The binder covered a largely hydrophobic surface on a DUF2384 domain-containing protein from Nocardioides, formed by several helices, neighbouring loops and both ends of the chain shown. Every structure and binding effect described here was predicted by a model, and none is an experimental finding.

Target sequence: MHPYFAAIGPFYDEQGAAHWLGNITPRELERRRDRHQVLAMQTLDGTWLFPAWQLTPDGHVLLPLLPALRALAGLDRWLAGAWLINGHPALDGQSPRQALSGGADPKWIATLALQDQNSMVS

Starting binder: MPRISEERVREVMKEIGVNPNKEEVVKRVVEVFDEEGLEDSISLVKLVIFKVMMQVIAEKAQQ

Backbone model:
């Protein structure tokens, strides 16, 4: 796996993600994935991957992440993952992931996500 | 011959929702592929576009 992809990980597959989310069914995991309630991306061969860092010990996705996931829903899923883990100039070089873990306002992080998406499209 | 064409870069930019007319991004992506000796794989093209886009955004924010 190229280092650019590895930096978003490590990853669980569908079975691992479902297990850590409280043993939810495959259909429920699919619903959450499609609704952008969990960060997910797909390999070329169709395998779904779920970055492990988003999962909390109590069996949930890190709650502050959810507004950013909704904001990033319009992007390619690998780009959304990359956006979350790369240093950001508005965050003094912290990644959005680091900022959210450190207590940054999730609404503000979601606003940055939308602003960067608008810069990419326009 | 460049390792990736501008046309190929623009094609992938369209696929991922990035404006393919961002000439600076297109040229820098081609340069990165040549300088780093990268292969044209769709996954790698996407990530190089992303990193270049973020560099360009950051540079413009400082002006």
């Amino acid at each position: 796996m190229h280092p650019y992809f590895a930096a978003i990980g490590p990853f669980y597959d569908e079975q691992g993600a479902a297990h850590w989310l409280g043993n939810i069914t495959p259909r429920e995991l699919e619903r959450r994935r499609d609704r952008h309630q969990v960060l997910a991306m797909q390999t070329l061969d169709g395998t779904w991957l779920f970055p492990a860092w988003q999962l909390t010990p109590d069996g949930h996705v890190l709650l502050p992440l959810l507004p950013a996931l909704r904001a990033l829903a319009g992007l390619d899923r690998w780009l959304a993952g990359a956006w979350l883990i790369n240093g950001h100039p508005a965050l003094d070089g912290q990644s959005p992931r680091q900022a959210l873990s450190g207590g940054a306002d999730p609404k503000w992080i979601a606003t940055l996500a939308l602003q960067d998406q608008n810069s990419m499209v326009s | 011959m460049p390792r990736i064409s501008e046309e190929r870069v623009r094609e992938v930019m369209k696929e991922i929702g990035v404006n393919p007319n961002k000439e600076e991004v297109v040229k820098r992506v081609v340069e990165v592929f040549d300088e780093e000796g990268l292969e044209d794989s769709i996954s790698l093209v996407k990530l190089v576009i992303f990193k270049v886009m973020m560099q360009v955004i950051a540079e413009k924010a400082q002006q």

The binder's third helix made most of the contacts, running from the target's Tyr4 and Phe5 across Leu79, Ala82 and Trp83 to Pro89. A binder loop, including Val18 and Asn19, met the target's Met120. Each step substituted binder residues in the incumbent, the best design so far, and was compared with it.

## Step 1: Two leucines

Val18 to Leu and Ile57 to Leu left predicted affinity about the same. In the loop, Leu18 kept the target's Met120 and also reached Leu79, while Leu57 lay against target Ser119 as isoleucine had. The extra contact brought no evident benefit, and the starting design stayed.

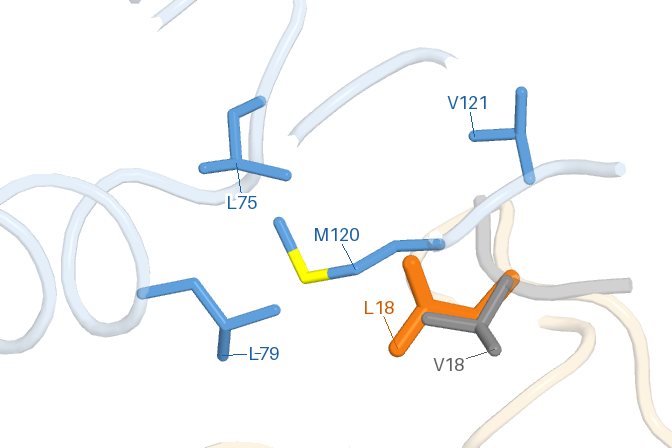
Val18 to Leu near target Leu75, Leu79, Met120 and Val121, with the old side chain gray, the new one orange and the target's residues blue. Only one of the repeated predictions is pictured each time, with dashes for its possible hydrogen bonds; the text follows the consensus of the predictions, so the two can differ.

## Step 2: Positions 18 and 53

With Val18 to Asn and Met53 to Asp, the binder was far less likely to bind, by the model, and had no reliable placement. Both original residues had touched the target's Met120. Polar groups probably made poor partners for that greasy side chain.

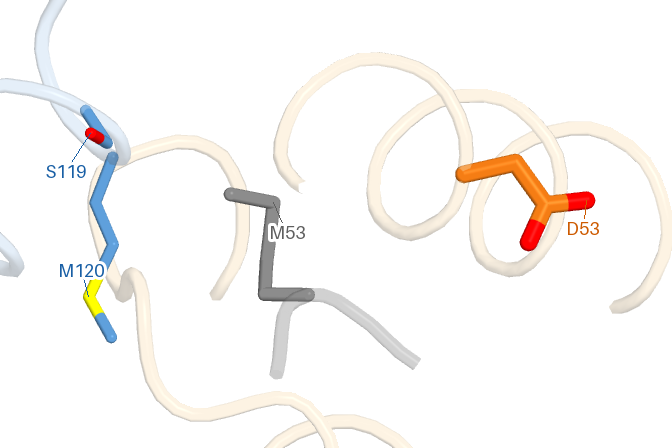
Met53 to Asp, overlaid on the earlier pose, beside target Ser119 and Met120.

## Step 3: Loop and third helix

Gly17 to Met and Phe50 to Ile were predicted to impair binding severely, leaving the pose uncertain. Phe50 had spanned the target's Leu79, Ala82, Trp83, Asn86 and Met120, which a smaller, branched residue might not manage. Alternatively, the loop may have needed glycine's flexibility.

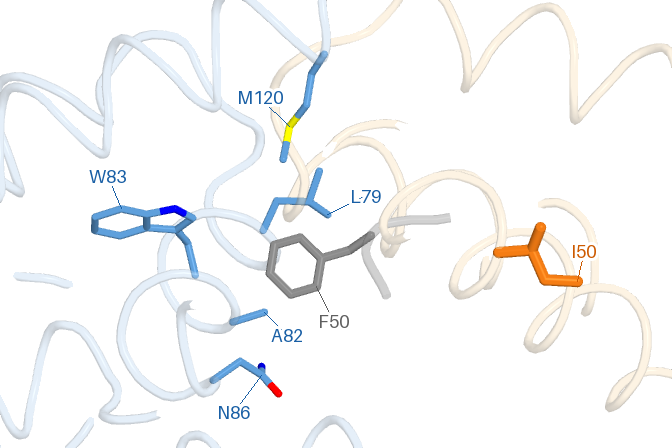
Phe50 to Ile, overlaid on the earlier pose, among target Leu79, Ala82, Trp83, Asn86 and Met120.

## Step 4: Positions 41, 43 and 53

Ser41 to Ile, Ser43 to Pro and Met53 to Phe made predicted affinity much higher. Ile41 only grazed the target's Leu44, but Pro43 rested on it while retaining target Phe5. Phe53 covered target Ser119 as well as Met120. Proline can suit the beginning of a helix, and a ring offers broad packing, so either could have helped. All three were carried forward.

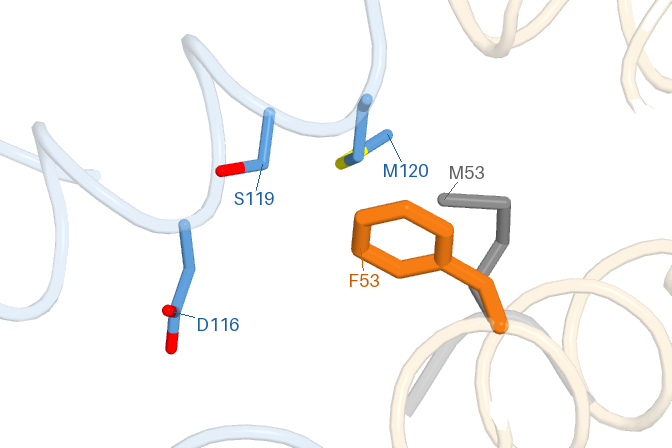
Met53 to Phe beside target Asp116, Ser119 and Met120.

## Step 5: A leucine and a tyrosine

The modelled interface deteriorated sharply with Val18 to Leu and Phe50 to Tyr. Tyr50 kept the ring's partners and added target Asn86, but the binder's Asn19 lost its hydrogen bonds to the backbone of target Met120 and Ser122. Since Leu18 had been tolerated earlier, suspicion fell on placing a hydroxyl in a nonpolar site.

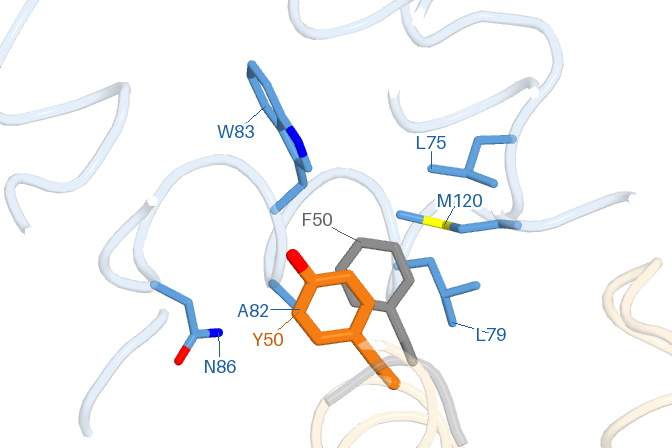
Phe50 to Tyr among target Leu75, Leu79, Ala82, Trp83, Asn86 and Met120.

## Step 6: Positions 48 and 57

Val48 to Thr and Ile57 to Met were expected to enhance affinity. Thr48 stayed against the target's Tyr4, and Met57 settled on Ser119, whereas isoleucine had by then only brushed Asp116. The binder's Phe50 gained target Leu75, and its Met54 gained Trp83. Flexible methionine may have helped the helix seat itself. This became the incumbent.

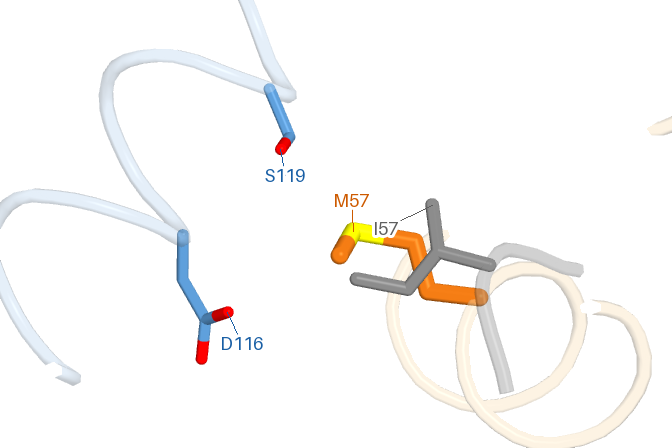
Ile57 to Met near target Asp116 and Ser119.

## Step 7: Two valines

Predicted affinity was much lower after Glu36 to Val and Ala58 to Val. In the second helix, Val36 could not make glutamate's hydrogen bond to the target's Tyr4. Val58 still met target Pro89, but its bulk may have shifted the third helix, since binder Phe50 lost Leu75 and Met120.

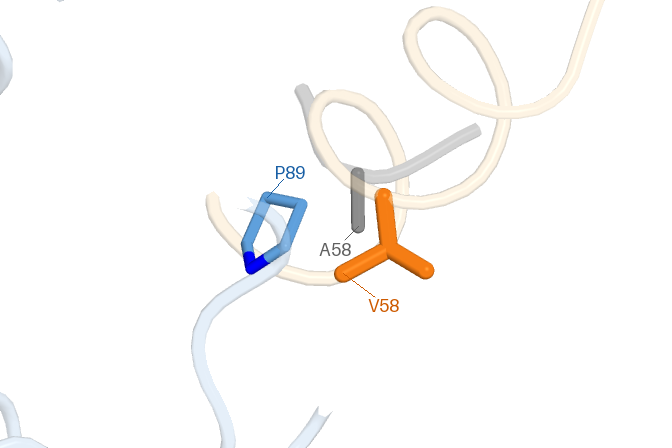
Ala58 to Val against target Pro89.

## Step 8: Positions 48 and 53

Thr48 to Val and Phe53 to Met, both reversions, were predicted to impair binding. Val48 still touched the target's Tyr4, but Met53 held only Met120, giving up Ser119. The contacts with target Leu75 and Trp83 gained in step 6 also disappeared. This supported the ring, the threonine or both.

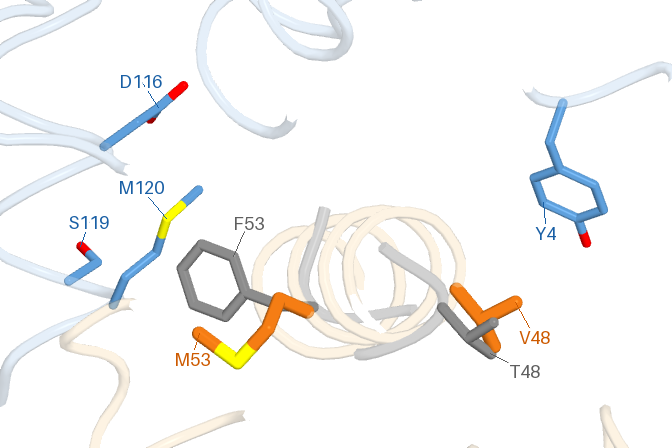
Phe53 to Met and Thr48 to Val, with target Tyr4, Asp116, Ser119 and Met120.

## Step 9: Positions 17, 38 and 44

Gly17 to Tyr, Leu38 to Phe and Leu44 to Ile made the design much less likely to bind, by the model, and no dependable pose emerged. The binder's Leu44 had fitted against target His2, Tyr4 and Phe5, where different branching might have been awkward. The other substitutions put rings at loop positions that had scarcely met the target.

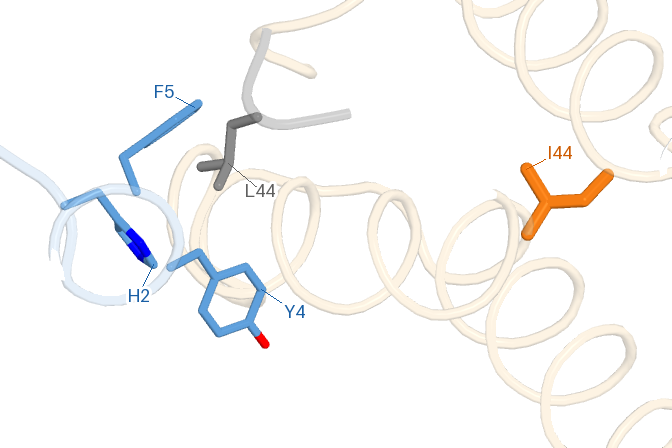
Leu44 to Ile, overlaid on the earlier pose, near target His2, Tyr4 and Phe5.

## Step 10: Both ends of the third helix

Leu44 to Val and Met57 to Phe were expected to reduce affinity greatly. The shorter Val44 reached only the target's His2, losing both aromatic partners, while Phe57 kept target Ser119. The lost packing on Tyr4 and Phe5 offered the more direct explanation.

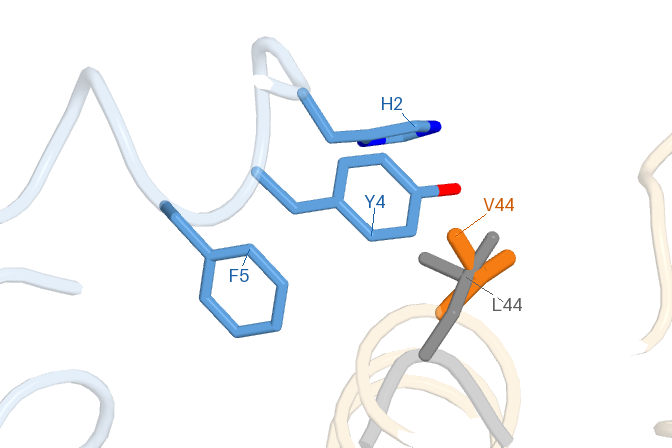
Leu44 to Val near target His2, Tyr4 and Phe5.

## Step 11: Neighbours in the loop

Gly17 to Tyr with Val18 to Ile lowered predicted affinity steeply, and the binder could not be placed with confidence. Gly17 had only skimmed the target's Met120 and Val121. As isoleucine was a modest change, the loss of glycine's backbone freedom seemed the likelier cause.

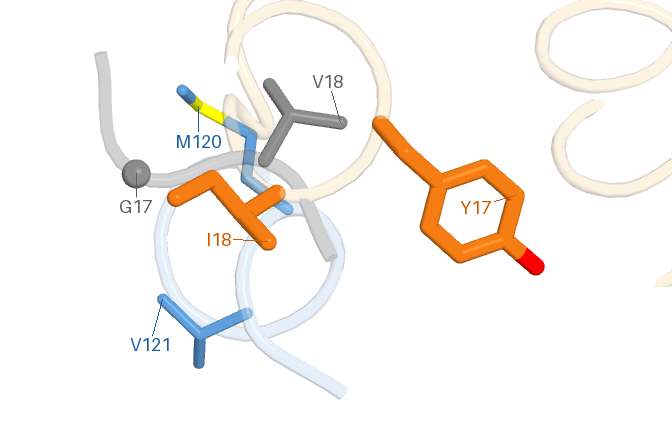
Gly17 to Tyr and Val18 to Ile, overlaid on the earlier pose, beside target Met120 and Val121.

## Step 12: Positions 18, 44 and 58

Val18 to Pro, Leu44 to Phe and Ala58 to Leu were predicted to impair binding heavily. With no trustworthy pose, the cause stayed open. Proline could have distorted the loop beside target Met120, and the larger residues could have crowded target Tyr4 and Pro89.

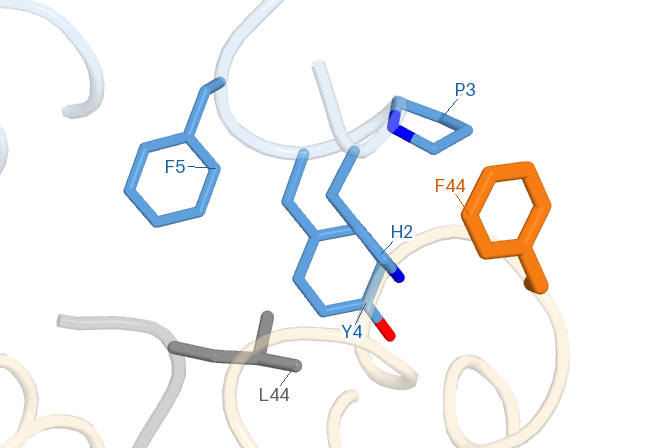
Leu44 to Phe, overlaid on the earlier pose, near target His2, Pro3, Tyr4 and Phe5.

## Step 13: Along the third helix

After Leu47 to Glu, Phe50 to His and Ala58 to Met, binding was far less likely, by the model, and the arrangement was unresolved. Leu47 had covered the target's Tyr4 and Phe5, and Phe50 the patch around Trp83. Burying charged or polar groups there would probably have been costly.

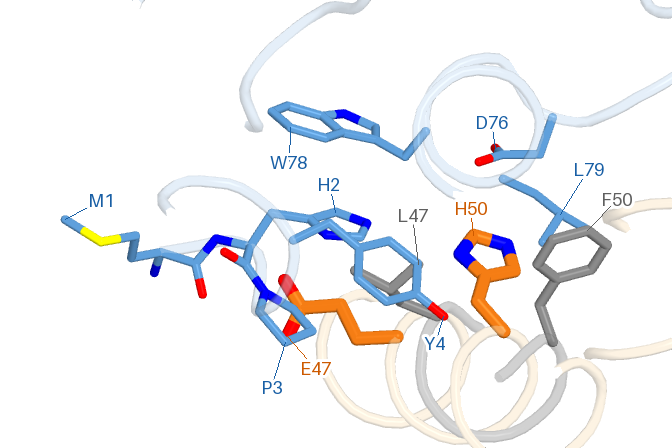
Phe50 to His and Leu47 to Glu, with target Met1, His2, Pro3, Tyr4, Asp76, Trp78 and Leu79.

## Step 14: Positions 46 and 47

Lys46 to Leu and Leu47 to Met caused the modelled interface to deteriorate badly. Met47 kept the target's Tyr4 and Phe5 and added Ala82. Leu46, however, gave up the salt bridge to target Asp76 for a glancing contact with Leu79, plausibly leaving that acid poorly compensated.

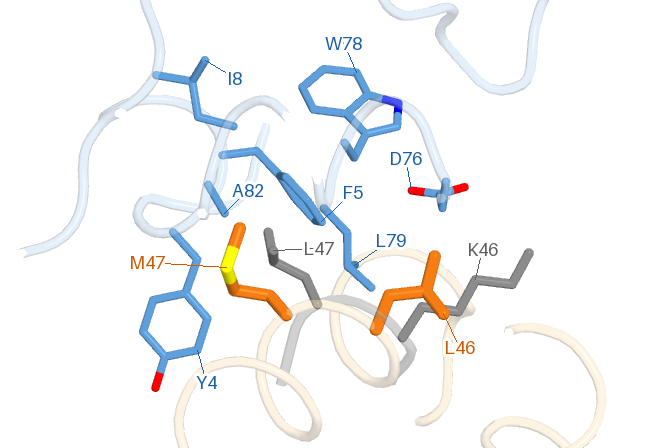
Leu47 to Met and Lys46 to Leu, with target Tyr4, Phe5, Ile8, Asp76, Trp78, Leu79 and Ala82.

## Step 15: One change in each helix

Ile16 to Ala, Lys27 to Glu and Phe53 to Met gave a much lower predicted affinity. Ala16 still touched target Leu79 and added Asp76, while position 27 had no stable target partner either way. Met53 again lost target Ser119, and binder Glu36 lost its hydrogen bond to Tyr4. The contacts did not establish why the fall exceeded that of step 8.

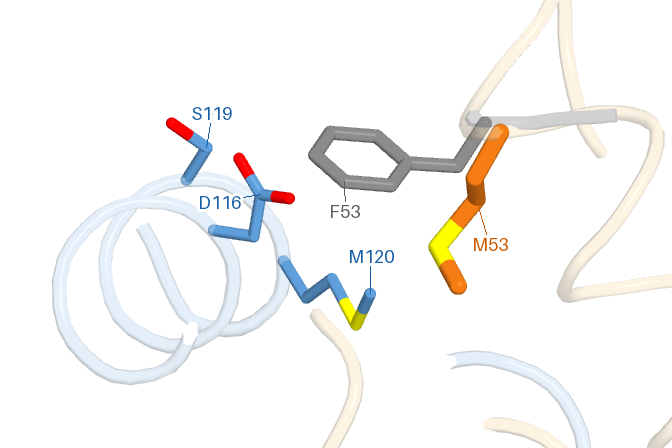
Phe53 to Met beside target Asp116, Ser119 and Met120.

## Step 16: Positions 47 and 50

Leu47 to Val and Phe50 to Leu were expected to leave affinity essentially unchanged. Val47 kept target Tyr4 and traded Phe5 for Trp78 and Ala82. Leu50 held target Ala82 and Trp83 and gained Asn86, but released Leu75, Leu79 and Met120. Nonpolar repacking apparently sufficed without a ring, though the incumbent stayed.

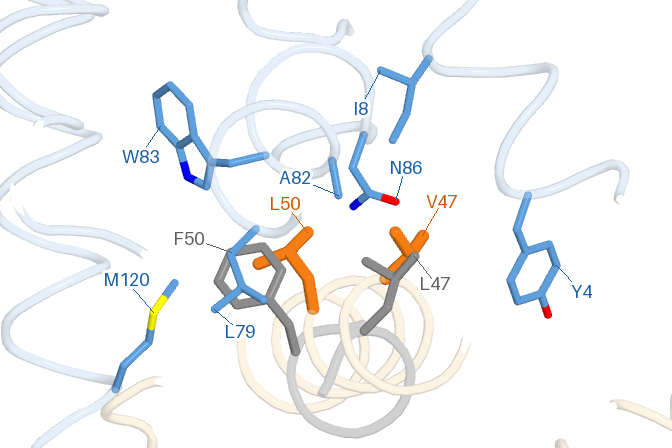
Phe50 to Leu and Leu47 to Val, with target Tyr4, Ile8, Leu79, Ala82, Trp83, Asn86 and Met120.

## Step 17: Positions 50, 58 and 61

Phe50 to Tyr, Ala58 to Phe and Ala61 to Val were expected to reduce affinity substantially. Tyr50 exchanged the target's Leu75 and Leu79 for polar Asn86. Phe58 remained on target Pro89, and Val61 made no lasting contact. The hydroxyl and the bulk at 58 were both plausible liabilities.

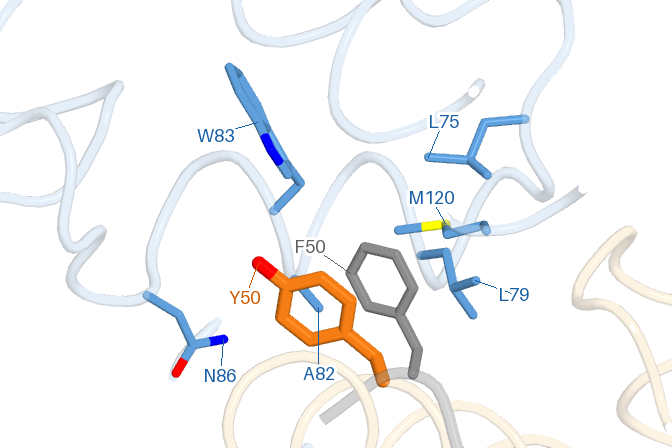
Phe50 to Tyr among target Leu75, Leu79, Ala82, Trp83, Asn86 and Met120.

## What the target wanted

The best design came from step 6 and carried Ile41, Pro43, Thr48, Phe53 and Met57. Its interface was confidently modelled, and its predicted affinity was far higher than at the start.

Final binder: MPRISEERVREVMKEIGVNPNKEEVVKRVVEVFDEEGLEDIIPLVKLTIFKVFMQVMAEKAQQ

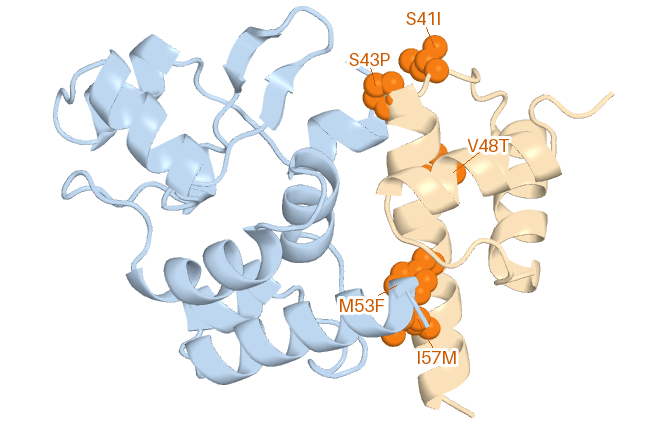
The final complex, target pale blue and binder pale orange, with side chains that differ from the start as orange spheres.

Because substitutions always came in groups, individual preferences remained inferences. The predictions favored a nonpolar helix face, with binder Pro43, Leu44 and Leu47 over the target's Tyr4 and Phe5, and Thr48 beside Tyr4. They favored Phe50 against target Leu79, Ala82 and Trp83, though leucine was tolerated alongside Val47, and Phe53 and Met57 over the target's Ser119 and Met120 region. Polar anchors bordered this core: binder Lys46 paired with Asp76, Glu36 with Tyr4, and Asn19 with the target's backbone.

The predictions argued against losing those anchors, replacing binder Gly17 or Leu44, enlarging Ala58, or putting polar groups at positions 18, 47, 50 and 53.